Notes on a minibinder for the ribosome maturation factor RimM

The target is RimM from an unclassified member of the Spirochaetota, a protein that helps the small ribosomal subunit mature; the sequence shown may be only one domain of it.

Target sequence: MTERLAAGLIRGAHGLQGFLKVRSLSGEDGHFYRLARCYLRRGQEFLPYQVEAVKGRGRELSVKLAGISTPEAAAALNGLEIWVDRADASPLGEGEYYLADLCRCRLFRGDEELGRVVSVCETGAANLLEVEDKDGRRFLVPFSGGFLGEVDVAGGRIALREDVELP

Starting binder, 85 residues: MLSEAEKREESLGRSYRKIKGDPSKEELRKLYEENYEPVVEFFAEFVRRNGGSERTLDNVALIMKALFGVDEEEFKRVIRERLKQ

In silico complex, binder last:
Amino acid sequence: MTERLAAGLIRGAHGLQGFLKVRSLSGEDGHFYRLARCYLRRGQEFLPYQVEAVKGRGRELSVKLAGISTPEAAAALNGLEIWVDRADASPLGEGEYYLADLCRCRLFRGDEELGRVVSVCETGAANLLEVEDKDGRRFLVPFSGGFLGEVDVAGGRIALREDVELP
Amino acid sequence: MLSEAEKREESLGRSYRKIKGDPSKEELRKLYEENYEPVVEFFAEFVRRNGGSERTLDNVALIMKALFGVDEEEFKRVIRERLKQ
């Protein structure tokens, strides 16, 4: 289970007061309005900032960070990623999962590890896990209760139902 | 050079998407009908990039039967035709 998620991408300055234009990576804007704190990723470092204000939506979403108070300071942050603690990420509804969490899981049938989830495929009709076994073979598993039992993202484990045969 | 795990984590750190599990069979059938061509092309490309193996064809055909009620051998025939293109 990931500790932080990339929630947005800074796209430059907005206005004269240090607001940052932000593209939401979640496809939703609401969780930005509830943020008190976020992080800017600079290389391997996550630099903490307090969120002072959020305004706009969609392509006009803008975020004000403490200490970033001029358009020049805001412009200097262009291209950086805004990361949030998992607890501050866009909330999961019932039966929802972050792709980032699923892609850190391993697939098991009972005690047998079948492989690691390397991707989640959104086909427009069904969501599928792409799994890679120890030999590098890739295979697909529907993200569905007909194929999967417990999905334990905290433990990094997904159970294939024992009555499922995968070729 | 980044490890395979580091490459995956970097890619996932730029992805903040949510998916919902367990659509109904009725919903799946409707989405398949509405998205037939992209779905079939997705599976054809998956089989192609995995060497066109019969094992991979068996995998995707089983999925199509389970999710959409599609005949396994008919679906394999459709995929094999796409692989020749």

Every structure and every verdict on binding in these notes came from computation, not from an experiment, so each outcome is a prediction.

The site on the target is a mostly greasy surface of strands and loops, with charged residues at its rim. The starting binder met it with three elements. Its loop from Y16 to D22 ran along the target's L99 and Y97, pairing backbone to backbone. In that loop Y16 sat among the target's L5, A6, A7 and H31, R17 formed a salt bridge with E122, and K18 formed salt bridges with E28 and E96. The binder's second helix laid F42, F43 and F46 over the target's L128 and L140, and its third helix set L62, I63 and L67 against F147, P142 and P167. Its first helix made little steady contact. Each mutant below is compared with the template, meaning the best design up to that point.

The first mutant carried R8Y + G13R, both in the first helix. Predicted binding was unchanged, so the template stayed as it was. Neither original residue had held a steady contact. Y8 hydrogen-bonded to the target's R41 and E81, while R13 packed on L25 but sat near the like-charged R23. Elsewhere the binder's Y16 lost its packing on H31, and G21 lost its backbone pairing with G95. Those losses may have offset the gains.

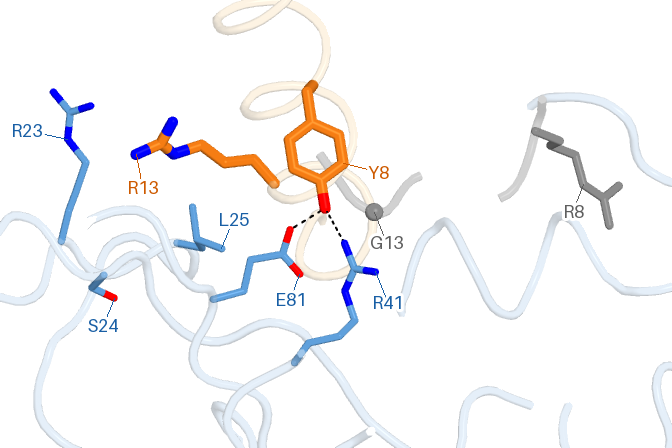
R8Y + G13R, with the old side chains in gray, the new ones in orange and the target's R23, S24, L25, R41 and E81 in blue; the old binder is laid onto the new pose. Each close-up shows one of several predicted models, with close polar atoms joined by dashes; some don't hold up in repeat predictions, and the text doesn't count them.

The next mutant combined E9Q, F42H and L62Y, one mutation in each helix. It scored level with the template, which was kept. Q9 packed on the target's L9, and Y62 held F147 and P167 while adding L166. In the second helix, H42 gave up F42's packing on L128 and L140 but hydrogen-bonded to the backbone of E122. Histidine is smaller and more polar than phenylalanine, so greasy contact was probably traded for a polar one at little net cost.

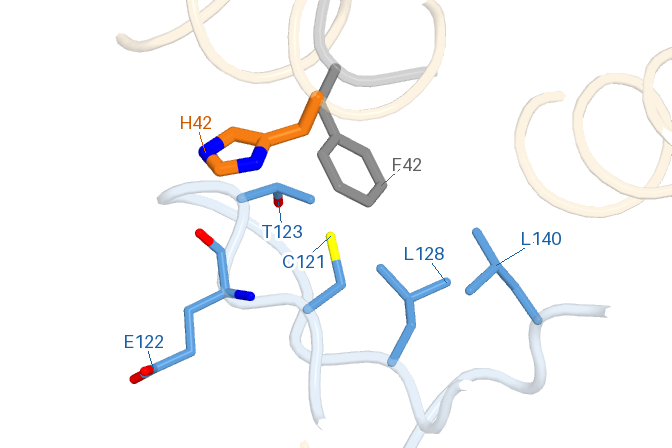
F42H, shown with the target's C121, E122, T123, L128 and L140.

R8Y + G21M came next, pairing the first helix with the loop. The modelled interface neither improved nor deteriorated, and the template stood. Y8 again bonded to the target's R41 and E81. M21 kept the backbone pairing with G95 and laid its new side chain on F143, S144 and L148. Against that, the binder's D22 lost a hydrogen bond to the backbone of G145, and L62 lost its packing on F147. The contacts do not show which of these changes mattered.

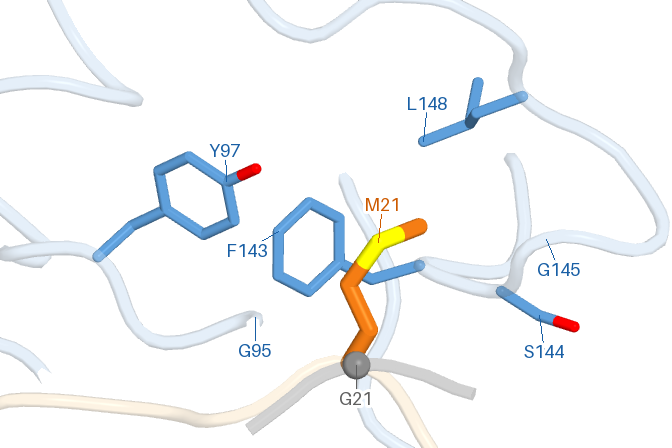
G21M, shown with the target's G95, Y97, F143, S144, G145 and L148.

K18Q + D22A changed two loop residues. Predicted affinity held steady, and neither mutation was carried forward. K18 had formed salt bridges with the target's E28 and E96 and a hydrogen bond to S90. Q18 lost all of these, keeping its hydrogen bond to the backbone of P91 and its packing on L92 and Y98. A22 exchanged a side-chain bond to the backbone of G145 for backbone pairing with F143. Glutamine has no charge to offer the two acids, yet no drop followed; the change at D22 may have hidden a cost.

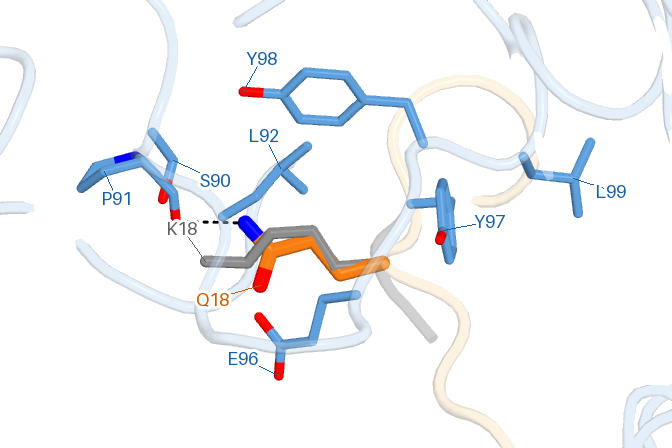
K18Q, shown with the target's S90, P91, L92, E96, Y97, Y98 and L99.

E4P + R8Q + L12M altered only the first helix. This mutant ranked alongside the template, which did not change. P4 and Q8 touched the target no more steadily than E4 and R8 had, and M12 only grazed A100, S119 and V120. With so little contact altered, a flat result is unsurprising.

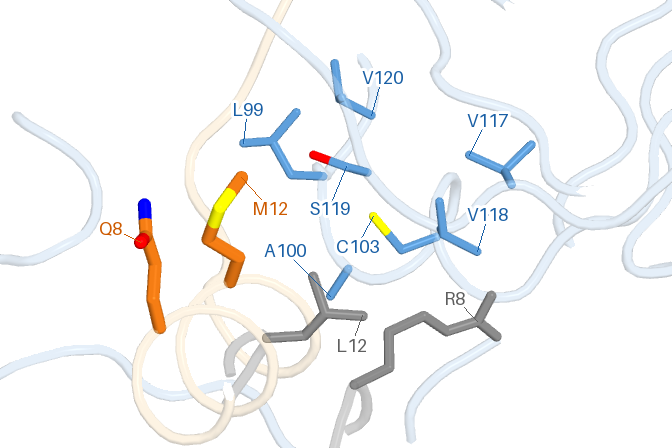
L12M + R8Q, shown with the target's L99, A100, C103, V117, V118, S119 and V120.

K20D + N59R put one mutation in the loop and one in the third helix. Predicted binding was reduced, and the template was retained. K20 had packed on the target's E96; D20 made only fleeting contact with G95, N127 and F143. N59 had packed on F139 and hydrogen-bonded to the backbone of L140, whereas R59 gave up both and rested on P167. A negative charge near E96 is one plausible cost, but the two mutations cannot be separated.

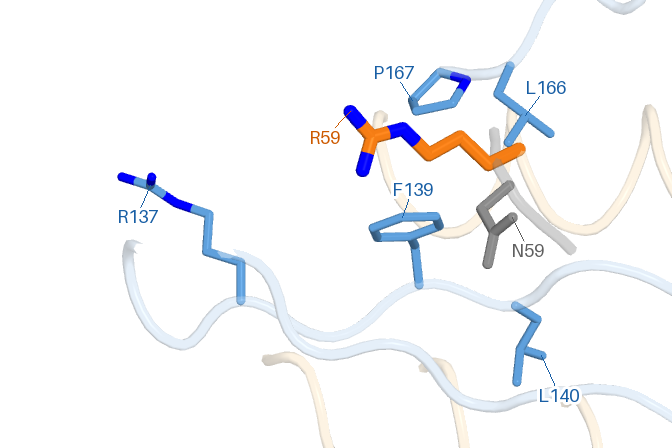
N59R, shown with the target's R137, F139, L140, L166 and P167.

E4Y + K20A + T56D followed. The score was about the same as before, and the template remained in place. Y4 found no steady partner, and A20 lost K20's packing on the target's E96. In the third helix, D56 formed a salt bridge with R137, where T56 had made only passing contact. The binder's N35 meanwhile lost its hydrogen bond to the backbone of G124. The opposite charges of D56 and R137 may have paid for the losses.

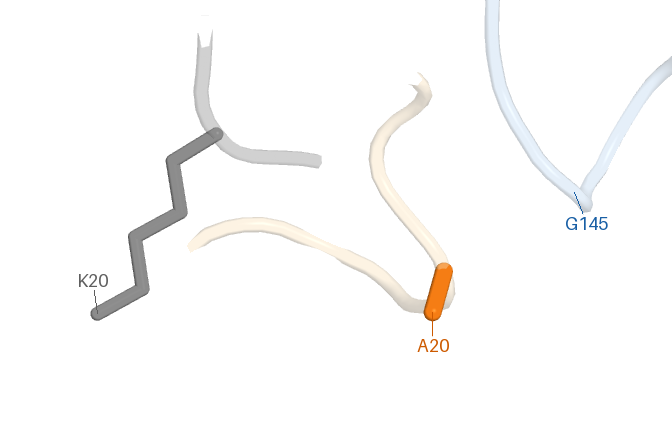
K20A, shown with the target's G145; the old binder is laid onto the new pose.

F43W + F46Y + L67E changed the greasy faces of the second and third helices. This mutant ranked lower, so the template was kept. W43 packed on the target's L128 and L140 just as F43 had. Y46 held on to L140 but lost E130, R138 and F139. E67 still packed on P142, added F147 and hydrogen-bonded to S144. The added polarity at 46 and 67 may have suited this surface poorly, though the data do not say which position cost more.

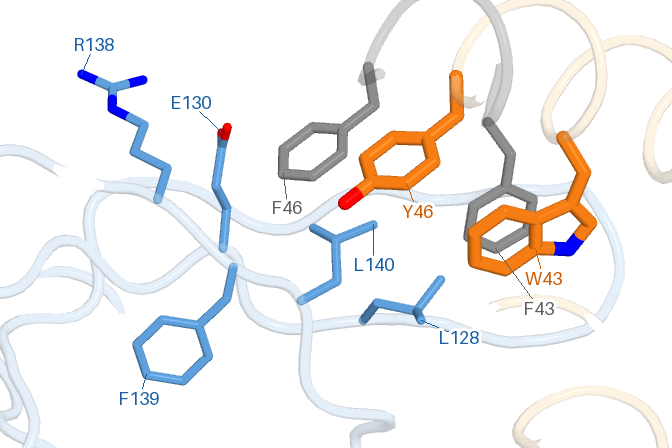
F46Y + F43W, shown with the target's L128, E130, R138, F139 and L140.

A5F + G13R returned to the first helix. Predicted binding was improved, and both mutations were carried into a new template. A5 had touched nothing steadily; F5 packed on the target's G79. R13 packed on L25 and hydrogen-bonded to the backbone of S24, despite lying close to R23. Nearby, the binder's L12 gained packing on A6 and R14 on L99, while K18 lost its salt bridge with E28. G13R had brought no gain alongside R8Y, so A5F may have contributed, but nothing here isolates it.

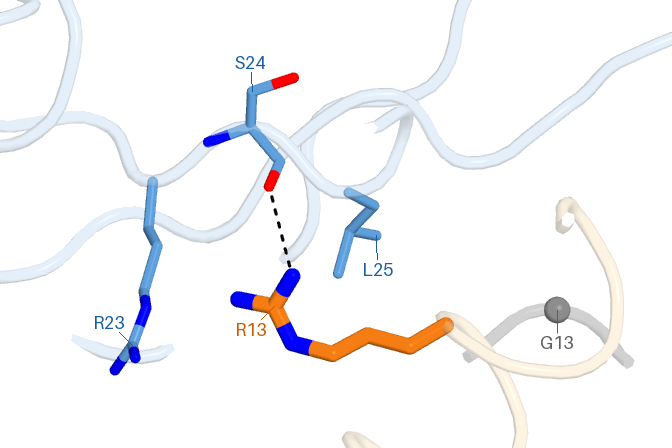
G13R, shown with the target's R23, S24 and L25; the old binder is laid onto the new pose.

R14N + Y16L was built on that new template. It scored below it, and neither mutation was kept. R14 had packed on the target's L99 and hydrogen-bonded to S119 and to the backbone of V120; N14 merely brushed L99. L16 still packed on L5 and A6 and added L25. Leucine lacks tyrosine's aromatic ring and hydroxyl, which may have hurt, but this mutant cannot say which mutation was responsible.

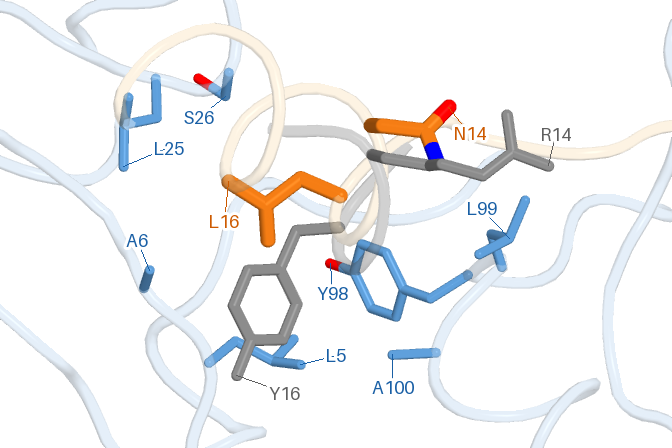
Y16L + R14N, shown with the target's L5, A6, L25, S26, Y98, L99 and A100.

R17I + K20R came next, both in the loop. Predicted affinity decreased, and the template was unchanged. I17 preserved the backbone pairing with the target's L99 and packed on it, but lost R17's salt bridge with E122. R20 kept K20's packing on E96 and added a salt bridge there. Isoleucine carries no charge, so leaving E122 without its partner is the likelier cost.

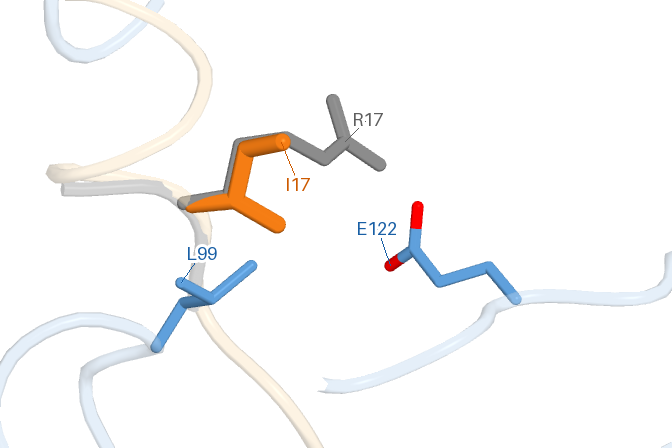
R17I, shown with the target's L99 and E122.

I19L + L31N changed one loop residue and one in the second helix. The modelled interface deteriorated, and the template stayed. L19 kept the backbone pairing with the target's Y97 and most of I19's packing, losing only V120. N31 still packed on A125, as L31 had. Asparagine is more polar than leucine and may suit that greasy neighbor less well, but the contacts barely account for the drop.

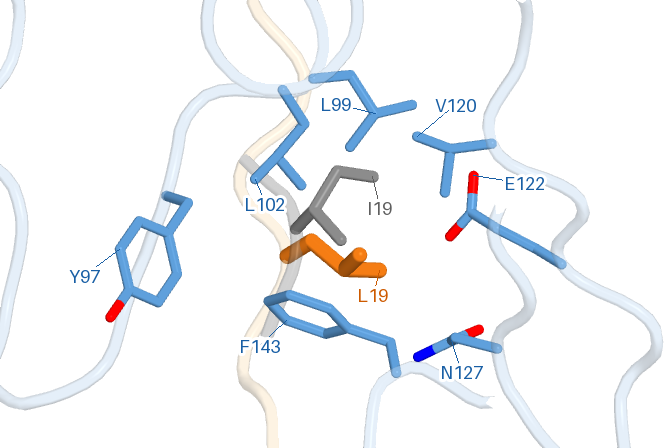
I19L, shown with the target's Y97, L99, L102, V120, E122, N127 and F143.

K18R + N35F + F46H gave a much lower predicted affinity, and the template was kept. R18 held its salt bridge with the target's E96 and its hydrogen bonds around S90 and P91, but lost its packing on Y98. F35 lost N35's hydrogen bond to the backbone of G124 and found no steady contact in return. H46, like Y46 earlier, kept only L140. Phenylalanine cannot replace asparagine's side-chain hydrogen bond, which may explain part of the fall.

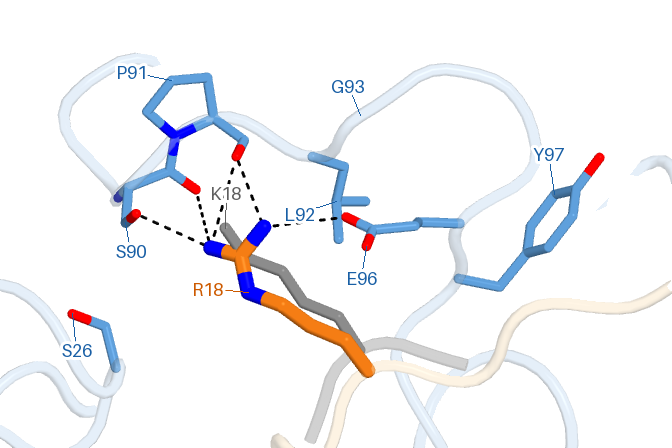
K18R, shown with the target's S26, S90, P91, L92, G93, E96 and Y97.

E9R + R14N + G21M ranked above the template, and all three mutations joined A5F and G13R in a new one. E9 had packed on the target's L9; R9 formed a salt bridge with E130, though near the like-charged R138. N14 paired through its backbone with A6 and packed on W83, giving up R14's hydrogen bonds. M21 packed on F143, S144 and L148. The attraction between R9 and E130 is a reasonable source of some of the gain. R14N had been part of a weaker mutant and G21M of a neutral one, so neither can be credited alone.

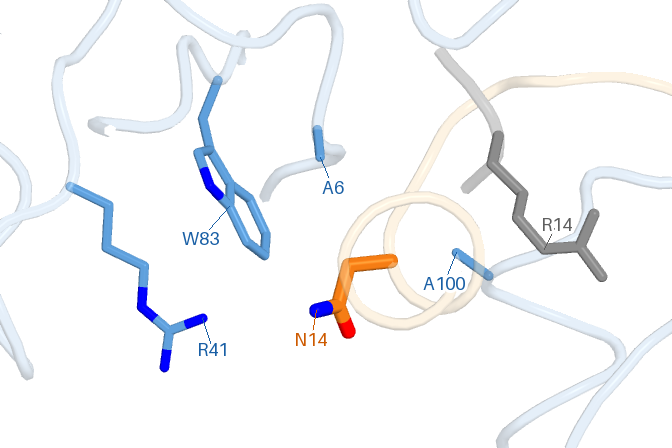
R14N, shown with the target's A6, R41, W83 and A100; the old binder is laid onto the new pose.

L12N + K18W + N59Y was then made on this template. Predicted binding was greatly reduced, and nothing was carried forward. N12 lost L12's packing on the target's L25 but gained backbone pairing with A100 and a hydrogen bond to the backbone of V120. W18 lost the salt bridges with E28 and E96, keeping a hydrogen bond to E28. Y59 kept its bond to the backbone of L140 but exchanged F139 for L166 and P167. K18Q had also lost those salt bridges without a penalty, so missing charge alone does not explain the fall.

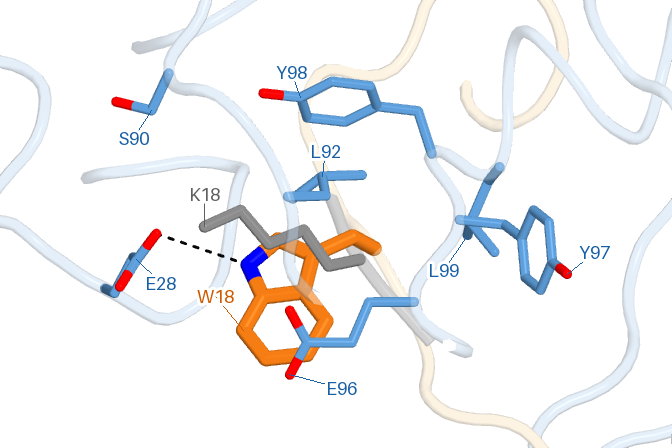
K18W, shown with the target's E28, S90, L92, E96, Y97, Y98 and L99.

L12F + K20L + V39N scored far below the template, which again stood. F12 kept the target's L25 and added L99. L20 moved from E96 to G95, while N39 replaced V39's packing on T123 with a hydrogen bond to it. The binder's D22 also lost its packing on A126 and its hydrogen bond to the backbone of N127, and L28 lost A126. Those nearby losses may be part of the cost, but the contacts do not single out a mutation.

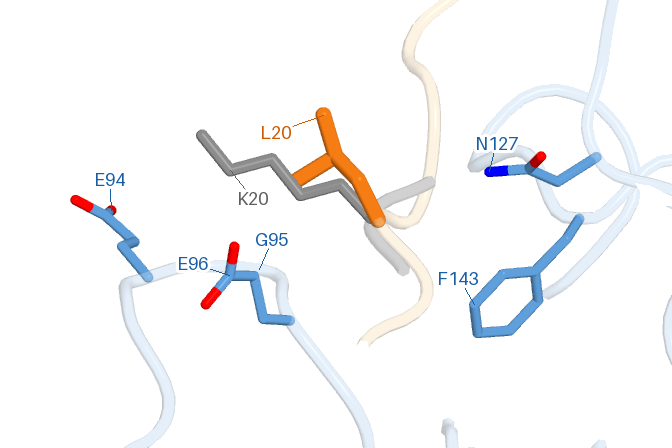
K20L, shown with the target's E94, G95, E96, N127 and F143.

The best design overall was therefore the starting binder with A5F + E9R + G13R + R14N + G21M. It ranked far above the start, with a confidently predicted interface.

Final binder: MLSEFEKRRESLRNSYRKIKMDPSKEELRKLYEENYEPVVEFFAEFVRRNGGSERTLDNVALIMKALFGVDEEEFKRVIRERLKQ

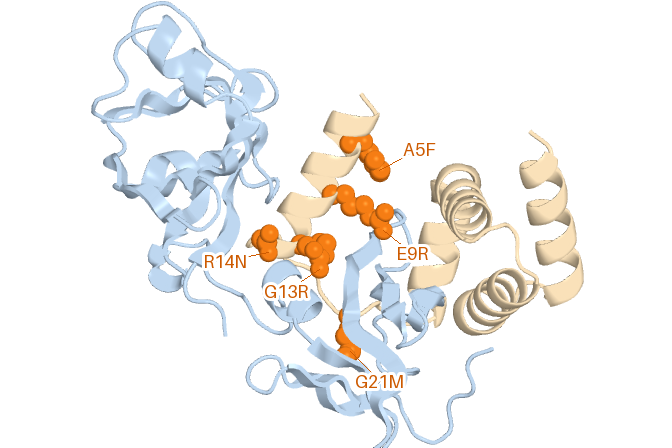
The whole final complex, with the target in pale blue, the binder in pale orange and the side chains that differ from the start as orange spheres.

What does this target want from a binder? The predictions favor a loop that pairs its backbone with the target's L99 and Y97. Within it, they favor an aromatic Y16 among L5, A7, H31 and Y98, a positive R17 facing E122, and a branched, greasy I19 over L99, L102 and F143. K18 matches the acids E28 and E96, although glutamine was tolerated there in one mutant. At position 20, alanine was neutral in its mutant, while aspartate, arginine and leucine all appeared in weaker ones, always in company. A lysine is the safe choice, and an acid beside E96 looks unwise.

On the second helix, the predictions favor phenylalanine at 46, since both tyrosine and histidine lost contacts there in weaker mutants. F43 and F42 cover L128 and L140, though histidine at 42 was tolerated. N35 is best kept for its hydrogen bond to the backbone of G124, and L31 and V39 are best left greasy. On the third helix, I63 and L67 want to stay greasy against P142, and N59 appears well matched to F139 and the backbone of L140.

The first helix had the most room for gain. A positive residue at 9 can reach E130, and a phenylalanine at 5, an arginine at 13, an asparagine at 14 and a methionine at 21 in the loop all belong to the best design. Their separate contributions remain unknown, because they arrived in groups. What the predictions disfavor, with the same caution, is adding polarity to the greasy helix faces or removing the charge that answers E122.